# Mutations at the interface of a minibinder and a thioredoxin family protein

The starting design is a helical minibinder of 92 residues that lays its second helix across a thioredoxin family protein from Bacillales. All structures and binding outcomes here come from prediction rather than experiment.

Target sequence: MKTEQQYFEEGKSIQTYMNDMSTLKEESLAVYEQFQLPKDGLADKLKAHKLHFLAITEDWCGDAMMINPIIRKVAEAAGIDVRVALRDADTELIDRHLTNGGRAIPIILIFNNEGNLLGKWGPRAPEVQQIVDELRATLPSKEDPSFEEKQKEVFSSLRRRYKEEPALWSYVYNSFKETVLAVVK

Starting design: GKTLREQVVDRIEKLERLLLRPMKLLINGKVSDEDVAESYSVFLDEVEKAVEKSGDVEKFEKIMEDSQEKMGEALKKALAEAKKRREEKAKQ

Backbone model:
Amino acid sequence: MKTEQQYFEEGKSIQTYMNDMSTLKEESLAVYEQFQLPKDGLADKLKAHKLHFLAITEDWCGDAMMINPIIRKVAEAAGIDVRVALRDADTELIDRHLTNGGRAIPIILIFNNEGNLLGKWGPRAPEVQQIVDELRATLPSKEDPSFEEKQKEVFSSLRRRYKEEPALWSYVYNSFKETVLAVVK
Amino acid sequence: GKTLREQVVDRIEKLERLLLRPMKLLINGKVSDEDVAESYSVFLDEVEKAVEKSGDVEKFEKIMEDSQEKMGEALKKALAEAKKRREEKAKQ
């Protein structure tokens, strides 16, 4: 049974992963290019702790399309190595990190220099989760003939907002910042 | 480099794999119905963008028809395999 650190050691860098994405590549790279890292001292604080991150993700996931580039940009500023494990290539990893019993992604695992798991973040900032919950609440029952079409519209609406609204990027950044600072103290 | 037509064809072929991947994972119990729906909605968005760039609606209609057929076949195979596995476990 592999440790979380072993999954990190086998993972491809988030830069290589994002350049190799089969879908949502242009959207995710656009978020990466457009996200402006706040000048709040986070990167300097994190440099002292010599962290590394593992993102559990898949390239069809809209949340990951928005979140991964933000994590990447924080990590680059802090000198942090970020690697990727595909959720569905080996589900034993995600099954150790369930969210309310589900295999929700992305999940960001945070390690110290010794390879000890310090904590995790994901799959969504609270404010983004509220937006998702509100859109899902507009769906009819699964038995309704229009359910599948309306569900596709919900997904498309979310992806559009994720790539176009910097306020959502700020929610992700601030939520992640809070978690990583709490983990390293 | 590649002509515009070749770029469009390459993009559609990559998106067809996106449709089939969730079906294979469903057999193994790795993906939820919601994940399959999300993956398919990404595929539809990419097809729409490719049609807007190329202007060749008839070619994309053919690719869409072929993709839907492949997805239907993959789903039928996945469901048949899942039924077999359940029947084999019930005999133990």

Helix 2 rests against the target's Trp60, Phe155, Thr23 and Leu24, and forms salt bridges around them. Helix 1 and the connecting loop add further contacts. Each mutant of the binder is compared with the parent sequence, the best design up to that point.

## p.Leu4Lys, p.Arg11Glu and p.Ser41Asp

In helix 1, Leu4 has no lasting contact and Arg11 pairs with target Glu26. Ser41, in helix 2, touches target Lys152 and Phe155 and hydrogen-bonds to Arg159. The modelled interaction is essentially unchanged, and the parent sequence stays. Glu11 loses its partner while Asp41 forms a salt bridge with Arg159, possibly offsetting the loss.

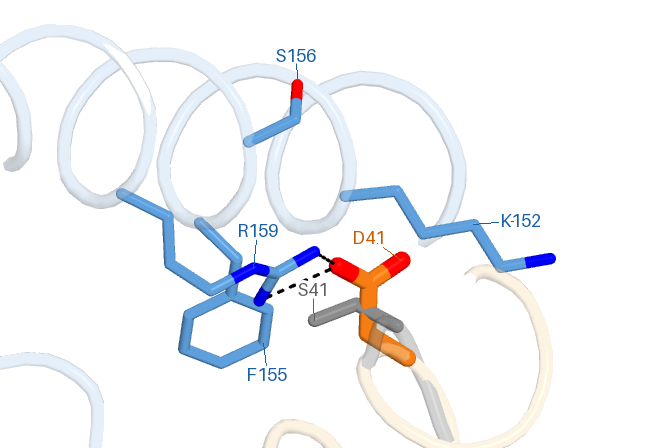
p.Ser41Asp beside Lys152, Phe155 and Arg159, with the old side chain gray, the new one orange and target residues blue. Only one of the repeated predictions is pictured each time, with dashes for its possible hydrogen bonds; the text follows the consensus of the predictions, so the two can differ.

## p.Ser39Phe

Ser39, in helix 2, lies against target Trp60. The mutant is expected to be a much weaker binder and is dropped. It cannot be placed reliably, perhaps because a phenyl ring needs more room than the tryptophan leaves.

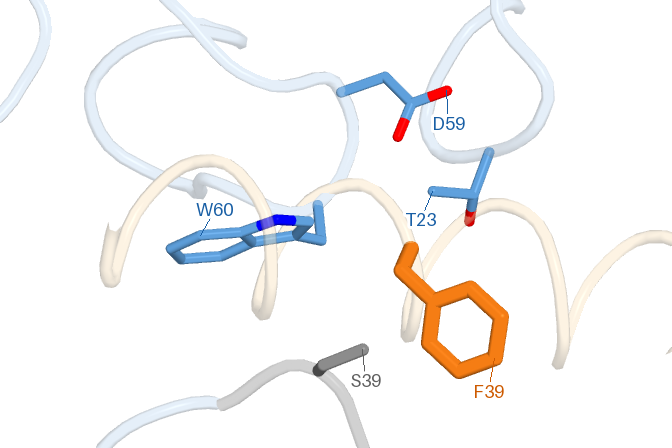
p.Ser39Phe overlaid on the parent pose, near target Thr23, Asp59 and Trp60.

## p.Ser32Gly, p.Ser41Asp and p.Val42Thr

Loop residue Ser32 has no regular partner, Ser41 bonds to target Arg159, and Val42 nestles against target Thr23, Leu24 and Arg159. The modelled interaction gets far weaker, and the set is discarded. No dependable pose emerges. Since Asp41 is tolerated in another combination, suspicion falls on a looser loop or a polar threonine replacing valine.

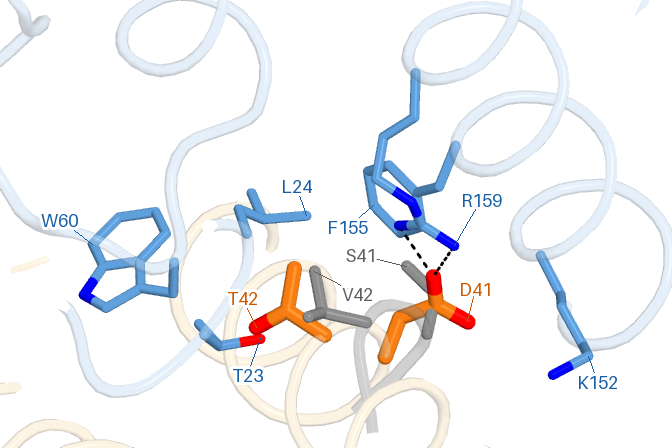
p.Val42Thr and p.Ser41Asp with target Thr23, Leu24 and Arg159.

## p.Leu25Tyr, p.Asp45Ser and p.Lys49Tyr

Leu25 of helix 1 touches target Asp88, while Asp45 and Lys49 of helix 2 pair with target Arg159 and Glu27, respectively. A much weaker binder is expected, so the parent sequence remains. The binding mode is uncertain, but bulky tyrosines or salt bridges lost without compensation may contribute.

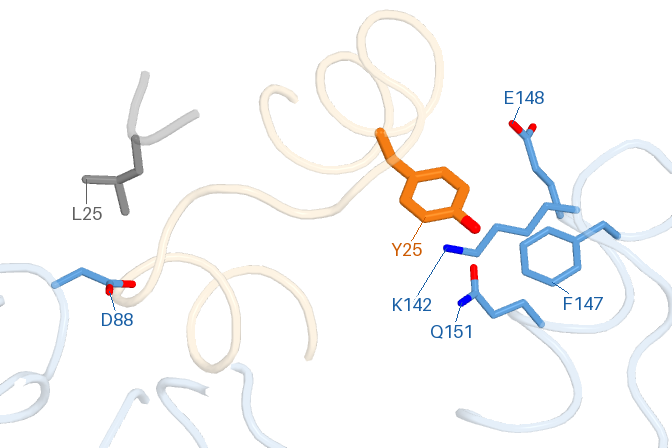
p.Leu25Tyr overlaid on the parent pose, with target residues including Asp88.

## p.Leu44Phe

Leu44, in helix 2, leans on target Lys152. The modelled interaction holds about level, and the mutation is not kept. Phe44 keeps that contact, suggesting that either hydrophobic group suits the lysine's hydrocarbon stem. Binder Arg17 also gains a hydrogen bond to target Ser22.

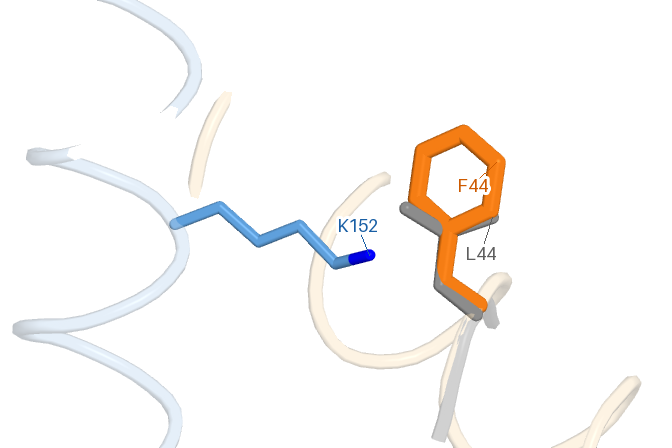
p.Leu44Phe beside target Lys152.

## p.Glu38Lys, p.Val42Ile and p.Glu46Asp

Along helix 2, Glu38 touches target Trp60 and Phe155 and hydrogen-bonds to the Gly62 backbone, Val42 meets target Thr23 and Leu24, and Glu46 lies near target Glu27. The modelled interaction becomes much weaker, and the mutant is set aside. Its placement is unresolved. The lysine side chain's inability to accept a hydrogen bond is one plausible cause, though not an isolated one.

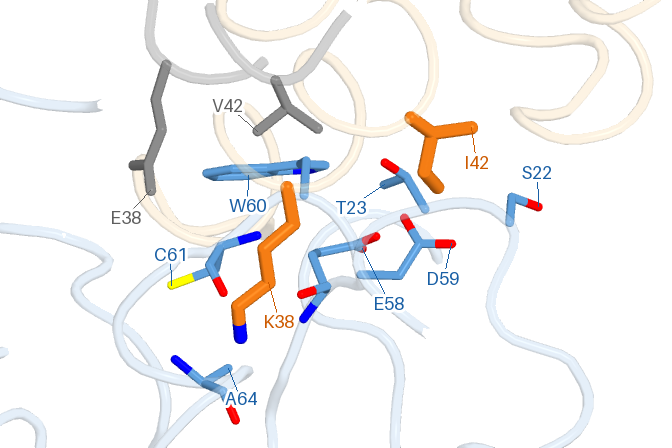
p.Glu38Lys and p.Val42Ile overlaid on the parent pose, near target Thr23, Trp60 and Cys61.

## p.Ser41Thr

Ser41 sits among target Lys152, Phe155 and Arg159. With threonine, the design is expected to be a far weaker binder and is not retained. No clear pose results. The hydroxyl survives, so the branching methyl probably crowds the site or strains the helix.

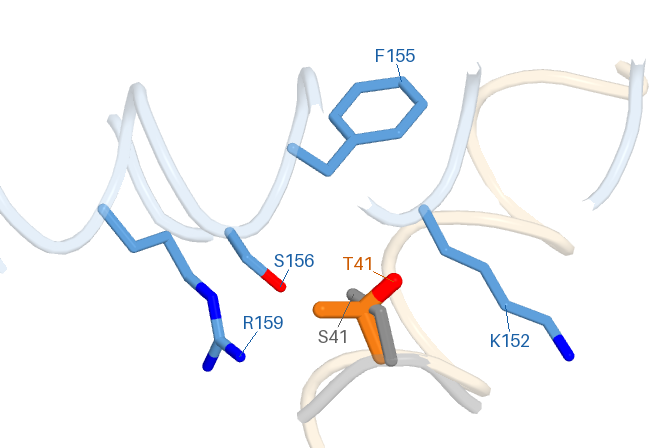
p.Ser41Thr among target Lys152, Phe155, Ser156 and Arg159.

## p.Ser41Arg

The same serine, hydrogen-bonded to target Arg159, now becomes arginine. The modelled interaction weakens sharply, leaving the parent sequence in place. Although the geometry is uncertain, a long cation would likely be crowded and repelled between target Lys152 and Arg159.

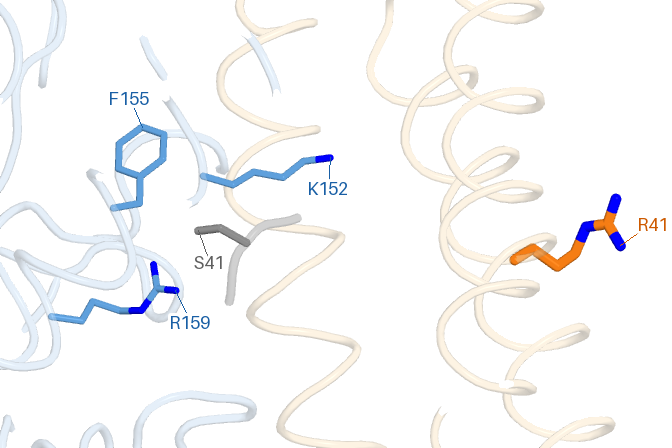
p.Ser41Arg overlaid on the parent pose, with target Lys152, Phe155 and Arg159.

## p.Asp35Leu

Asp35, in helix 2, touches target Trp60 and forms a salt bridge with Arg87. This mutant is expected to be a much weaker binder and is rejected. It finds no convincing position, plausibly because leucine leaves the arginine without its countercharge.

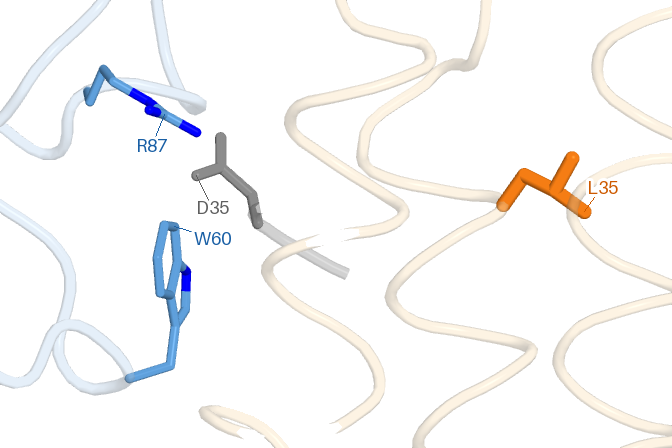
p.Asp35Leu overlaid on the parent pose, beside target Trp60 and Arg87.

## p.Lys30Asp, p.Asp45Gln and p.Ala80Lys

Loop residue Lys30 touches target Thr91 and bonds through its backbone to Arg103. Asp45 pairs with target Arg159, and Ala80 in helix 3 has no stable contact. Together the mutations make the modelled interaction far weaker, and none is kept. Without a reliable pose, repulsion between Asp30 and target Asp88 is only a possibility.

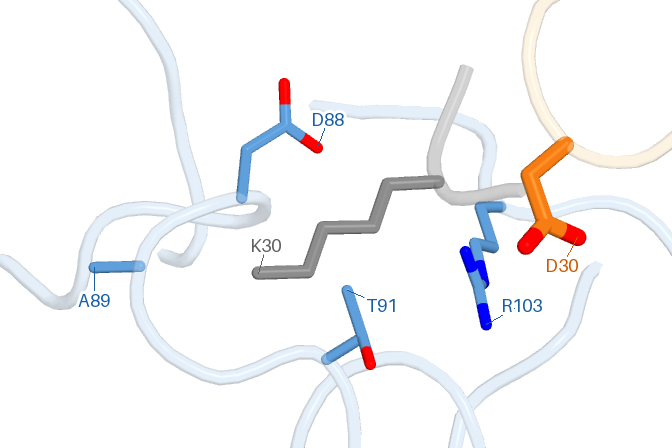
p.Lys30Asp near target Asp88, Thr91 and Arg103.

## p.Leu25Ala, p.Glu34Trp and p.Leu44Val

Leu25 and Leu44 touch target Asp88 and Lys152, respectively, while Glu34, early in helix 2, pairs with target Arg136 and touches Phe155. The modelled interaction gets weaker, and the parent sequence stands. Trp34 spreads over target Arg136, Leu139, Gln151, Val154 and Phe155. Binder Val44 keeps its contact, and Ala25 disengages. The added packing apparently fails to repay the lost salt bridge or the trimmed leucines.

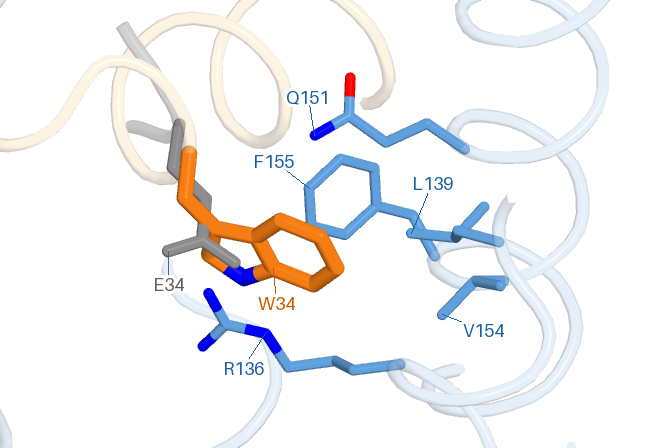
p.Glu34Trp with target Arg136, Leu139, Gln151, Val154 and Phe155.

## p.Lys30Gly, p.Ser41Asn and p.Val42Ala

Lys30 ties the loop to target Thr91 and Arg103, Ser41 bonds to target Arg159, and Val42 rests on target Thr23 and Leu24. The mutant is expected to be a far weaker binder and goes no further. Its position is doubtful. A more flexible loop, a poorly fitting asparagine or a gap left by alanine could each play a part.

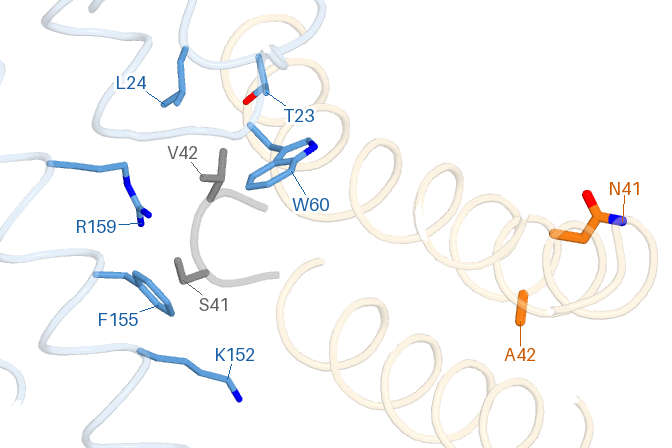
p.Ser41Asn and p.Val42Ala overlaid on the parent pose, near target Thr23, Leu24, Phe155 and Arg159.

## p.Leu25Arg, p.Lys30Phe and p.Glu34His

Leu25 meets target Asp88, Lys30 meets target Thr91 and Arg103, and Glu34 pairs with target Arg136. A weaker binder is expected, and the set is dropped. Arg25 and Phe30 make no lasting contacts, while His34 still touches target Phe155 but offers Arg136 only a hydrogen bond. Any of these losses could be responsible.

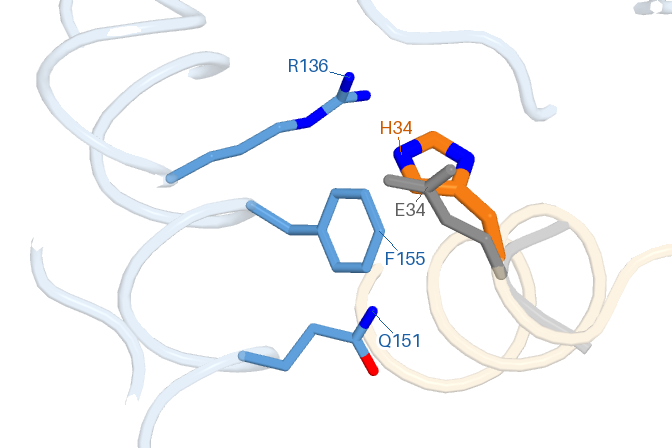
p.Glu34His with target Arg136, Gln151 and Phe155.

## p.Tyr40Gln

Tyr40, in helix 2, lies against target Lys152. The modelled interaction gets stronger, and this mutant becomes the parent sequence. Gln40 keeps the contact and adds a hydrogen bond, so a flexible amide may suit the lysine's charged tip better than a ring does. Elsewhere, binder Arg17 bonds to target Ser22 and replaces binder Arg21 as the partner of target Asp59.

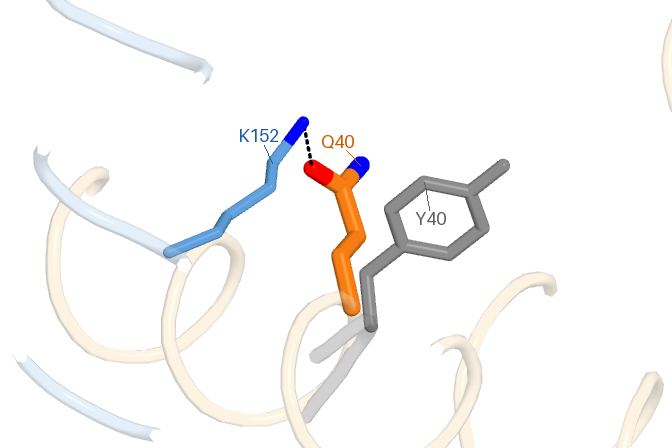
p.Tyr40Gln beside target Lys152.

## p.Gln7Leu, p.Pro22Gln and p.Asp45Phe

Gln7 and Pro22, in helix 1, have no regular partners, whereas Asp45 pairs with target Arg159 and now also hydrogen-bonds to Ser156. A much stronger binder is expected, and all three mutations join the parent sequence. Leu7 remains free, Gln22 reaches target Trp60, and Phe45 settles against target Leu24, Glu27 and Arg159. The ring's packing may outweigh the lost salt bridge, and removing proline may steady helix 1, but the contributions cannot be separated.

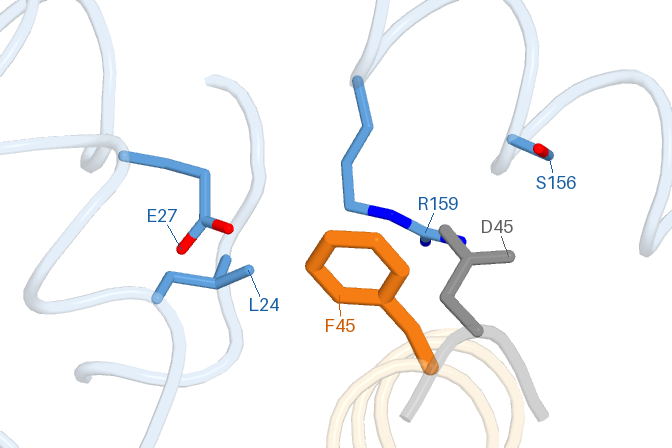
p.Asp45Phe with target Leu24, Glu27, Ser156 and Arg159.

## p.Glu34Arg, p.Val42Leu and p.Glu46Gln

Glu34 pairs with target Arg136, and Val42 fits among target Thr23, Leu24 and Trp60. Glu46 touches target Thr23 and bonds to the Leu24 backbone, close to the like charges of Glu26 and Glu27. The modelled interaction gets far weaker, so the set is rejected. No trustworthy pose is found. Opposing arginines or an oversized leucine could outweigh any relief from neutralizing position 46.

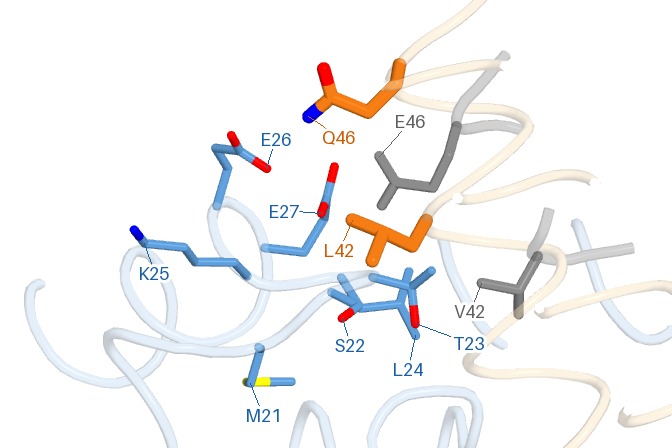
p.Val42Leu and p.Glu46Gln overlaid on the parent pose, near target Thr23, Leu24, Glu26 and Glu27.

## p.Leu79Lys

Leu79, in helix 3, makes no consistent contact with the target. With lysine there, the design is expected to be a stronger binder and takes over as the parent sequence. Lys79 forms a salt bridge with target Glu148, which probably gives helix 3 an anchor of its own. The backbone of binder Ser41 also regains its hydrogen bond to target Arg159.

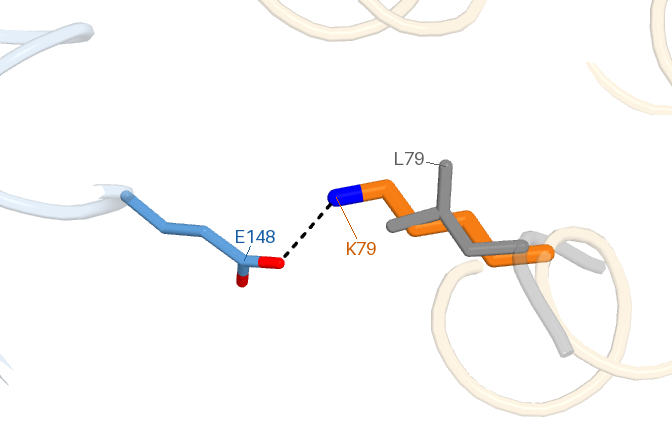
p.Leu79Lys beside target Glu148.

## p.Gly29Ile

Gly29, in the loop, only grazes target Arg103. The modelled interaction becomes much weaker, and glycine stays. Ile29 contacts target Asp88 and Thr91 and bonds through its backbone to Arg103, but binder Lys30 and Ser41 lose their backbone bonds to target Arg103 and Arg159. The loop may need a conformation that glycine adopts easily and a branched residue resists.

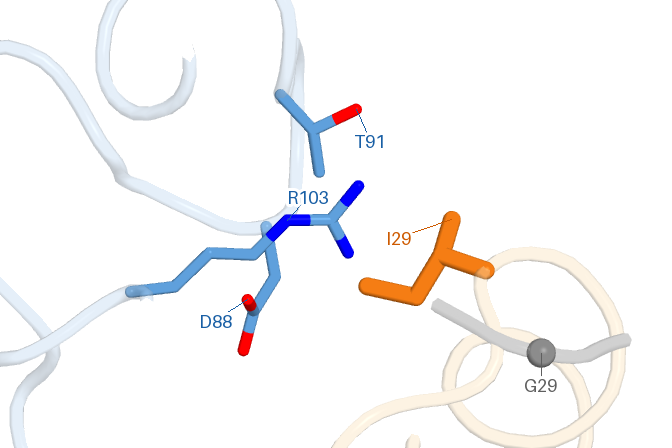
p.Gly29Ile with target Asp88, Thr91 and Arg103.

## The resulting design

The best design carries p.Gln7Leu, p.Pro22Gln, p.Tyr40Gln, p.Asp45Phe and p.Leu79Lys, and is expected to be a much stronger binder than the starting design, with a confidently predicted interface.

Final sequence: GKTLRELVVDRIEKLERLLLRQMKLLINGKVSDEDVAESQSVFLFEVEKAVEKSGDVEKFEKIMEDSQEKMGEALKKAKAEAKKRREEKAKQ

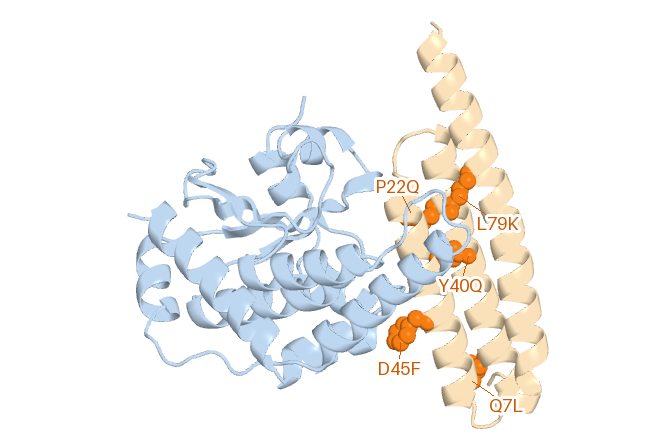
The whole final complex, with the target pale blue, the binder pale orange and side chains that differ from the start as orange spheres.

The predictions favor a binder whose second helix carries the interface. Acidic side chains at positions 34 and 35 meet target Arg136 and Arg87, while binder Glu38 reaches the target's Gly62 backbone beside Trp60 and Phe155. Position 41 suits a small serine, with aspartate tolerated in one combination. Valine appears the safest choice at 42, although it is never changed alone.

Around this core, the predictions favor an amide at 40 beside target Lys152 and a cation at 79 facing target Glu148. An aromatic ring at 45 and glutamine at 22 are favored as part of a set. They argue against bulk at 29 and 39, branching or positive charge at 41 and loss of the acid at 35, and suggest caution wherever extra packing displaces the loop's existing backbone hydrogen bond.